One leucine, near the end of a helix of 2,3-bisphosphoglycerate-dependent phosphoglycerate mutase from Actinomycetes, lay within reach of two strands and a loop of the starting minibinder. This glycolytic enzyme was the target, and the binder was 64 residues long.

Target sequence: MIETTGARAWLIRHGESESNAGLPTNGPGAAPLTPRGRAEAEAAAGAFAAAPDLIVASAFVRARETALPTMARFPDVPCEEWPVEEFTYLGALHGPRTTNAERRPHAEAYWRRADPRYVNGGNGESFQDLIDRARAFLDRLAARPDDGLTAVFTHALFIRAVLWTLTTGITAPDSDAMRAFHRYTGSTIVPNGTIVELRLGGPYGFAVVAGGPVQPSERLAK

Starting binder: MEEEEVEIIFRFSEEEDAKENFEGLKKYYKENGLEFELLGLTIYKKDGKYIVKYRINSEYRFLR

Predicted complex (target, then binder):
């Protein structure tokens, strides 16, 4: 019997928050869930077939609130806070009581600049900092016991940073790499409440039957 | 060097989101010259969810 030998994770984007709904927010970490976001949090808890071995959440309110139904369902599972917060590249430009639409010109300027070391104001992070956090997460996950499931309540850009880092292996991005990441975020969507499962393989992991270059293998069926 | 295979599974509630993700991934890997890293990409429905599943040869070197 071939046994899966690598760590597994569910990367769960938090439910809809007041920021996603276009409401003003007071900085990057303070937006609570909407009623729809709370329903999405309940749905995420319901998706587990069995208890995970560890529940992880970012420090941001919306991620912690999304984790609450899962924590309530599995009260004996340990809970940890890991540095898996959303990319905070706007820093002080995420001013009090601003909306996403009001912040958009700053976001556009940031990604156009594509400077991996640039930090907006005193409390933002650089693109290099984001990639460093994604790497630290991957190494921490890989150190978890085999066959375990880690449930990680996190954010859309962080998830994409993890997935992009897995594909590219880039540890010191230049401007071209940063632009490629931005294109990647435009090519992948992670709606609120989406679950992204990772299965990390080892040398003797799950057998893969190669089908050649990328091909659609089936139509959607009901 | 030892290859690291990773399987990635997106579970969407909406068919259009899954289709967008599937086409976006296919386009991204092709346009960025990363086709050799993408071992498979499939889309299907299971248990009321729309699944986009793909496998990669990860270029990331994990600590041992």

All structures here were computed, and every verdict on binding is a prediction drawn from a modelled interface, with nothing measured.

That leucine, Leu166, touched binder Val6, Ile56, Ser58 and Phe62. Nearby, the binder's first strand paired through backbone hydrogen bonds with the target strand running from Ile195 to Arg199. The binder's helix lay across target Arg183 to Pro191, and its final loop reached Arg135 to Ala142. Each trial altered the parent, meaning the best design up to that point.

## Trial 1: the final loop

Leu63Lys replaced a leucine that rested against target Asp139. Predicted affinity rose, and this design became the parent. Lys63 stayed against Asp139 and added a backbone hydrogen bond to it. A positive side chain plausibly suits an acidic neighbor better than leucine does, although no salt bridge appeared and the like-charged target Arg135 was close. Elsewhere, binder Phe22, Lys26 and Leu41 picked up contacts with Pro216 and Ser217 in the target's C-terminal tail.

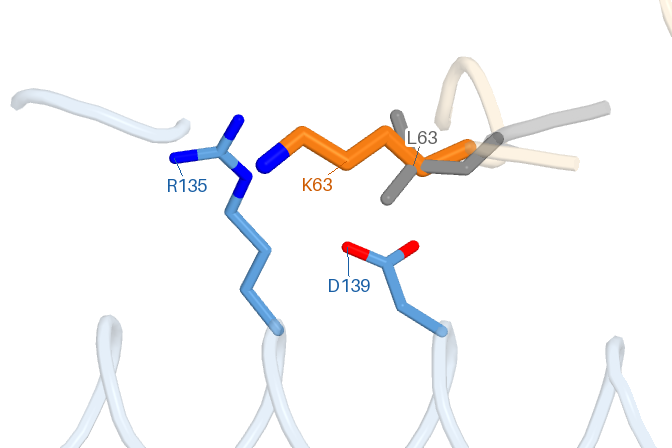
Leu63Lys beside target Arg135 and Asp139, with the old side chain in gray, the new one in orange and target residues in blue. Only one of the repeated predictions is pictured each time, with dashes for its possible hydrogen bonds; the text goes by what most predictions agree on, which may be fewer bonds.

## Trial 2: the second strand

Leu41Phe + Thr42Ile altered neighbors facing that tail. Leu41 had touched target Pro216 and formed a backbone hydrogen bond with Ser217, which Thr42 only grazed. The modelled interaction was essentially unchanged, so the parent stayed. Neither new residue held a steady contact, and the tail contacts of binder Phe22 and Lys26 vanished, suggesting that these had contributed little.

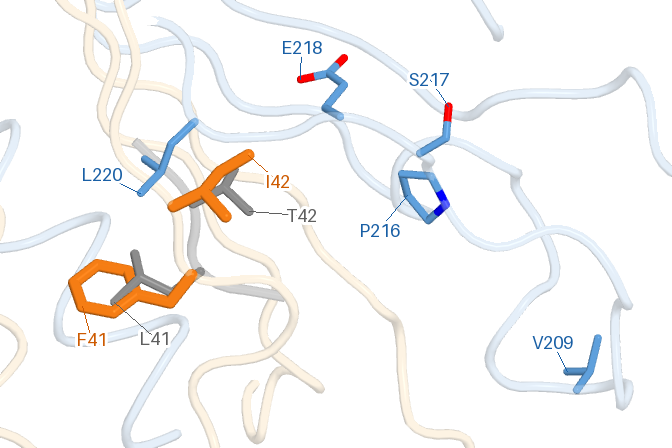
Leu41Phe + Thr42Ile near target Pro216, Ser217, Glu218 and Leu220.

## Trial 3: second strand and final loop

In Leu41Val + Tyr60Asp, the same leucine changed along with a tyrosine that lay against target Arg135, Leu138, Asp139 and Thr165, hydrogen bonding to Asp139 and the Arg135 backbone. The result was a large predicted loss, and the pair was dropped. The binder shifted, Val41 merely brushed the tail, and Asp60 made no lasting contact. Binder Ile43 also lost a backbone hydrogen bond to target Ser217. Tyr60Asp is the likelier cause, since aspartate cannot fill the ring's space and brings negative charge toward Asp139, but it was not tested alone.

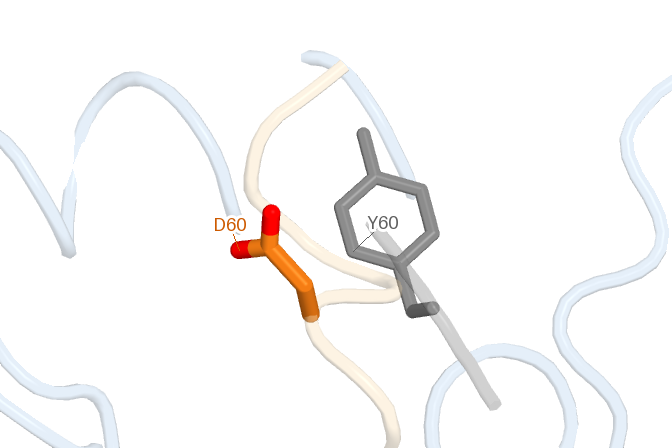
Tyr60Asp, with the old binder laid onto the new pose and no target residue near enough to draw.

## Trial 4: the end of the first strand

Phe12Lys exchanged a ring that sat against target Pro191 and Thr194 for a flexible, charged chain. By the model, this design was far less likely to bind, and it was discarded. No reliable pose emerged, so there were no new contacts to read. This single change suggests that the ring anchored the strand's end on a largely nonpolar patch that lysine suits poorly.

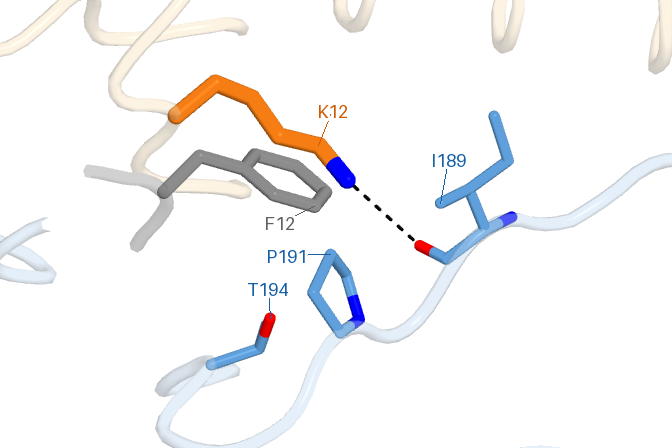
Phe12Lys with target Ile189, Pro191 and Thr194.

## Trial 5: helix and second strand

Asn21Ile + Leu41Asn changed an asparagine that hydrogen bonded to the backbone of target Ile189, together with the leucine beside Pro216. Predicted affinity held level, and the parent was kept. In a shifted pose, Ile21 traded the hydrogen bond for side-chain contact with target Thr188 and Ile189, while Asn41 lost touch with the target. Gains and losses may have cancelled.

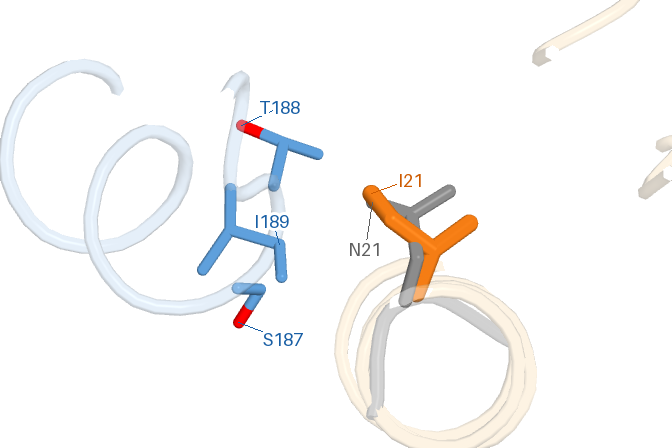
Asn21Ile next to target Ser187, Thr188 and Ile189.

## Trial 6: the third strand

Ile56Phe enlarged a residue nestled against target Leu166 and Thr167. The change was computed to be unfavorable and was not carried forward. Phe56 touched the same two residues, so the contacts do not readily explain the result. Several tail contacts disappeared, but similar losses had been tolerated in trial 2. The ring may simply have fitted less well than the compact, branched isoleucine.

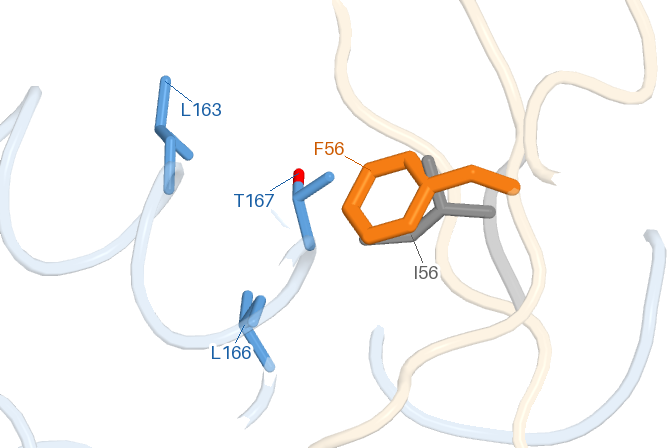
Ile56Phe facing target Leu163, Leu166 and Thr167.

## Trial 7: third-strand neighbors

Tyr54Arg + Arg55Glu involved a tyrosine in light contact with target Leu163 and Tyr184, and an arginine with no steady partner. The modelled interaction got weaker, leaving the parent in place. Arg54 nevertheless hydrogen bonded to target Thr167 and Tyr184, and Glu55 formed a salt bridge with Arg219. The pose moved, and binder Tyr28 lost its hydrogen bond to the target Ala180 backbone. The new polar links may not have repaid that disturbance, or the cost of placing a charge near Leu163.

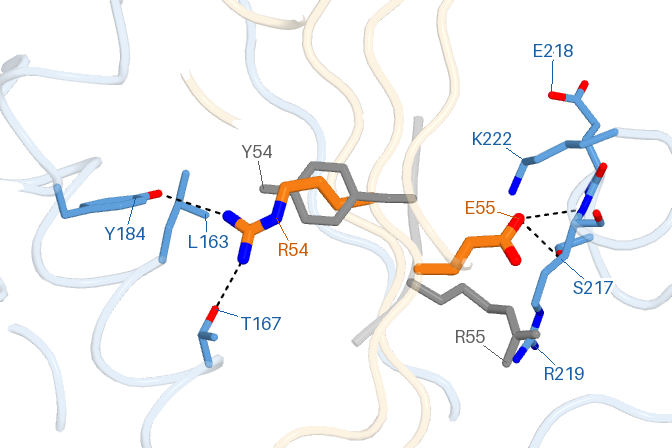
Tyr54Arg + Arg55Glu with target Leu163, Thr167, Tyr184 and Arg219.

## Trial 8: first strand and final loop

Val6Asp + Phe62Val changed two residues that both touched target Leu166 and Leu200, with Phe62 also reaching Leu138 and Ala142. Predicted affinity fell sharply, and neither change was kept. In the shifted complex, Asp6 remained against the two leucines and hydrogen bonded to the target Gly201 backbone, whereas Val62 no longer held any steady contact. Both a carboxylate among leucines and the removal of a large ring could be costly, and this trial did not separate them.

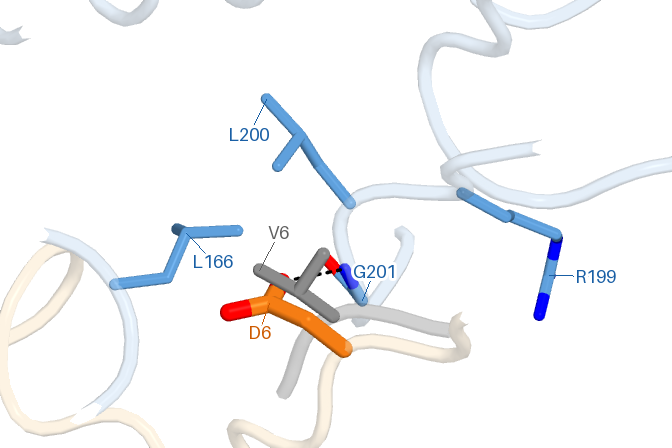
Val6Asp among target Leu166, Arg199, Leu200 and Gly201.

## Trial 9: along the second strand

Leu41Tyr + Tyr44Gln replaced the residues that met target Pro216 and Ala221, respectively. The pair was computed to be strongly unfavorable and was set aside. Tyr41 only skimmed Pro216, and Gln44 had no stable partner. As in trial 3, binder Ile43 lost its backbone bond to target Ser217. Because phenylalanine and asparagine had been tolerated at position 41, suspicion falls on the loss of Tyr44, perhaps partly through the binder's own fold, though the contacts leave this unsettled.

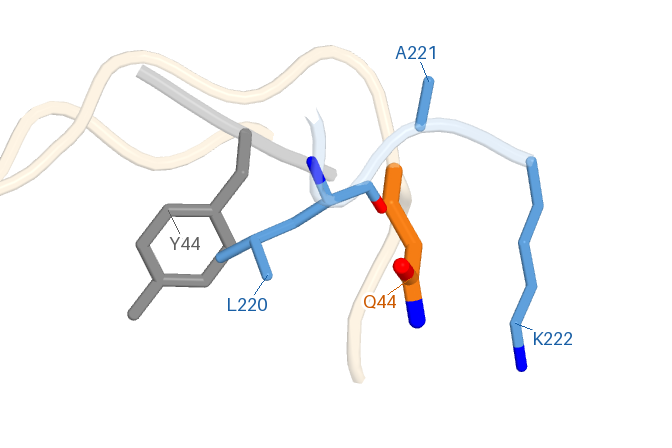
Tyr44Gln near target Leu220, Ala221 and Lys222, with the old binder laid onto the new pose.

## Trial 10: the end of the third strand

Asn57Leu made a residue with no steady target contact hydrophobic. There was no appreciable predicted gain or loss, and the parent stood. Leu57 found no partner either, which probably explains the indifference, even though the pose moved.

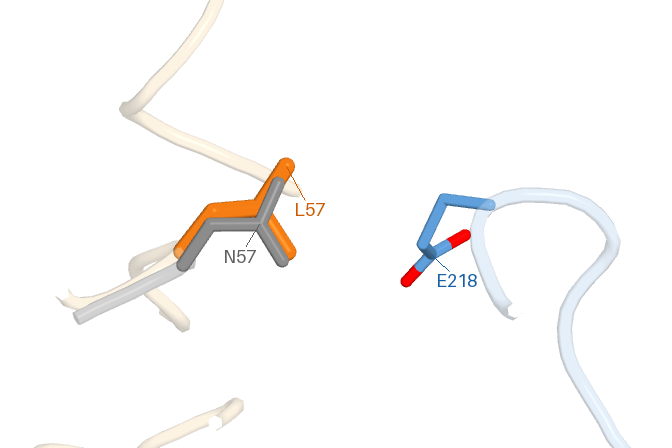
Asn57Leu and target Glu218.

## Trial 11: the start of the second strand

Leu39Phe put a ring where leucine had just reached target Val214. The design was about as likely to bind as the parent, by the model, and was not adopted. Phe39 made no persistent contact. The tail contacts gained in trial 1 disappeared again, further evidence that they mattered little.

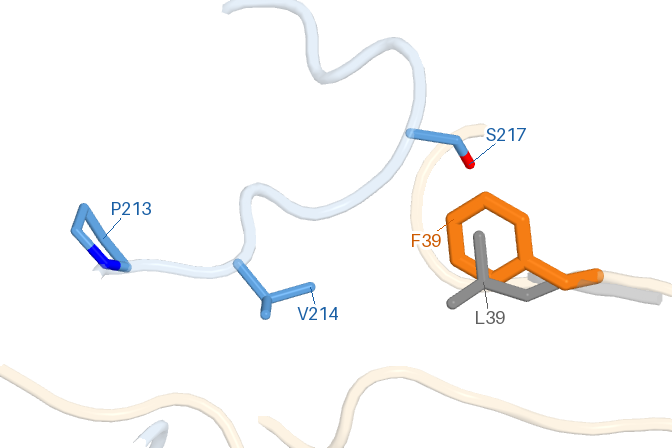
Leu39Phe near target Pro213, Val214 and Ser217.

## Trial 12: first strand and helix

Glu7Asp + Asn32Glu concerned the partners of two target arginines. Glu7 had a salt bridge, side-chain contact and backbone pairing with Arg199, while Asn32 hydrogen bonded to Arg183. Together the changes gave a predicted gain and formed the new parent. The shorter Asp7 gave up the salt bridge but kept the other contacts, and Glu32 formed a salt bridge with Arg183. Binder Ile9 now touched target Arg199, and Tyr28 settled against Trp164. The new charge pair is a plausible source of the gain, although neither change was isolated.

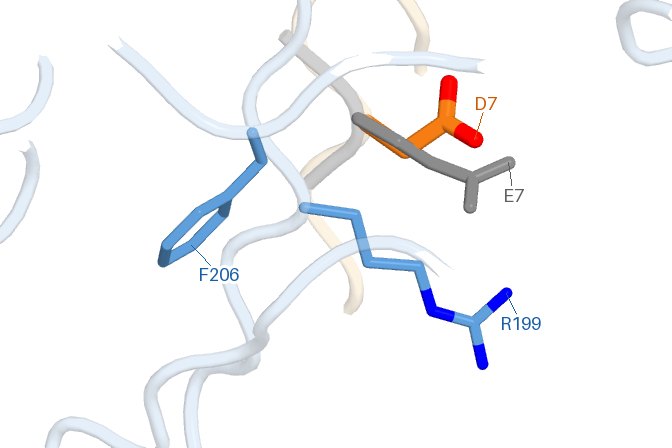
Glu7Asp beside target Arg199 and Phe206.

## Trial 13: the third strand revisited

Ile56Phe was applied to the new parent, where the isoleucine still met target Leu166 and Thr167. Predicted affinity fell once more, and the change was rejected. Phe56 kept both contacts, but the binder moved and its Tyr28 came away from target Trp164 and Ala180. The same result in two backgrounds suggests that the ring's shape is a poor match here.

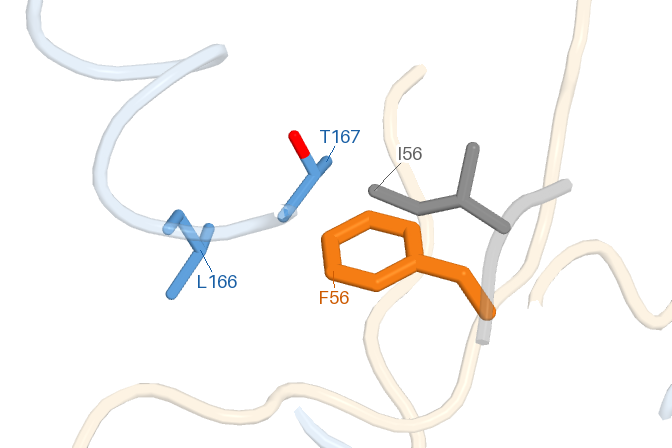
Ile56Phe against target Leu166 and Thr167.

## Trial 14: helix neighbors

Glu20Arg + Asn21His changed two residues at target Ile189, where Glu20 touched the side chain and Asn21 hydrogen bonded to the backbone. The modelled interaction got stronger, and this design took over as parent. Arg20 stayed against Ile189. His21 kept the hydrogen bond while also lying against target Thr188 and Ile189, combining what asparagine and isoleucine had each offered. That may explain the gain, but the charge reversal at position 20 could have contributed too.

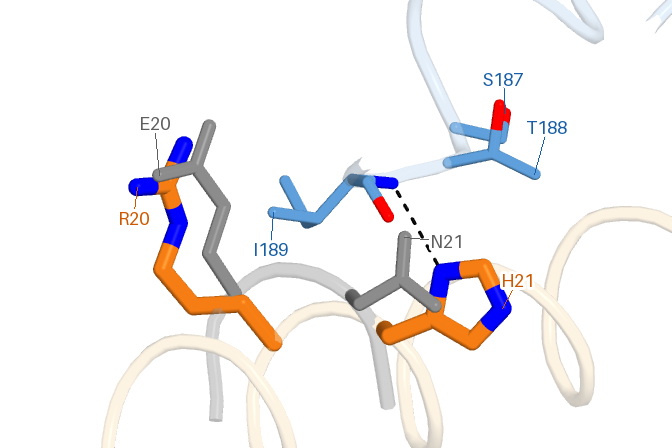
Glu20Arg + Asn21His over target Ser187, Thr188 and Ile189.

## Trial 15: helix and third strand

Asp17Asn + Ile56Met altered an aspartate touching target Ile189 and the isoleucine beside Leu166 and Thr167. The outcome was a predicted loss, so the parent was retained. The pose shifted, and Asn17 reached both Ile189 and Pro191. Met56 kept only Thr167, and binder Ser58 also lost its side-chain contact with target Leu166. Poorer coverage of that leucine is a reasonable explanation, though Asp17Asn cannot be cleared.

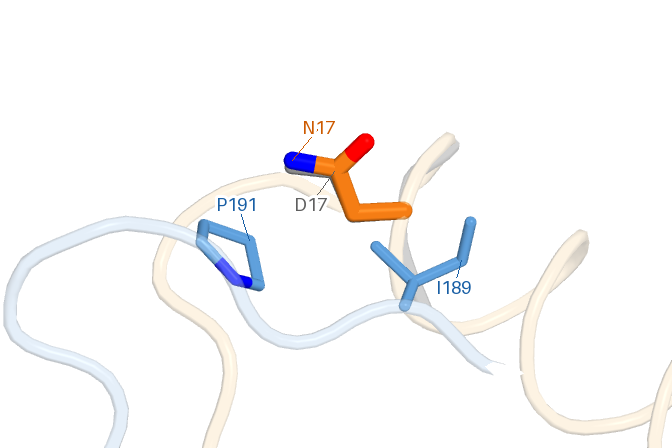
Asp17Asn with target Ile189 and Pro191.

## The best design

The best design came from trial 14 and carried Glu7Asp + Glu20Arg + Asn21His + Asn32Glu + Leu63Lys. Its predicted affinity was far above that of the start, and its interface was modelled with confidence.

Final binder: MEEEEVDIIFRFSEEEDAKRHFEGLKKYYKEEGLEFELLGLTIYKKDGKYIVKYRINSEYRFKR

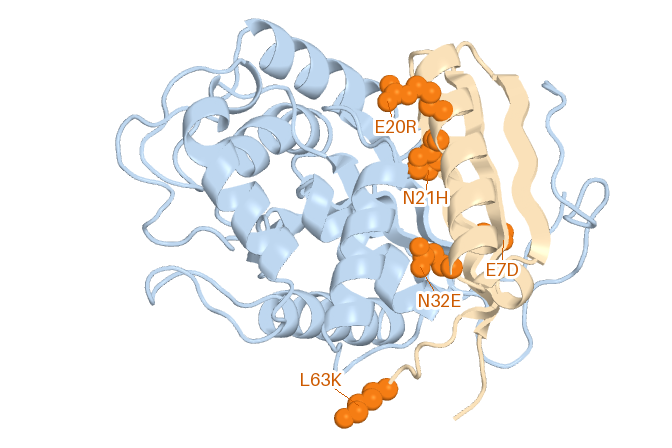
The whole final complex, with the target in pale blue, the binder in pale orange and side chains that differ from the start as orange spheres.

## What the target wants

The predictions favored a binder strand paired with target Ile195 to Gly201 and lined with nonpolar side chains: Val6 at Leu166 and Leu200, Ile8 and Phe10 at Leu163, and Phe12 at Ile189 and Pro191. Around target Leu166, they preferred branched Ile56, with the rings of Tyr60 and Phe62 extending toward Leu138. The case for Val6, Tyr60 and Phe62 rests on paired changes, and Ile8 and Phe10 were never varied.

At the rim, the favored designs matched polar partners, with binder Lys63 by target Asp139, Glu32 by Arg183, and His21 both bonding to and covering Ile189. Binder Tyr28 and Tyr29 hydrogen bonded to target Trp164 and Thr167 in both the starting and final designs.

The predictions argued against putting charges in place of the nonpolar anchors, shrinking the aromatic residues, or using phenylalanine at position 56. Extra hydrogen bonds and salt bridges did not guarantee a predicted gain. Contacts with the target's tail came and went, usually to little effect, although the loss in trial 9 calls for caution with binder Tyr44.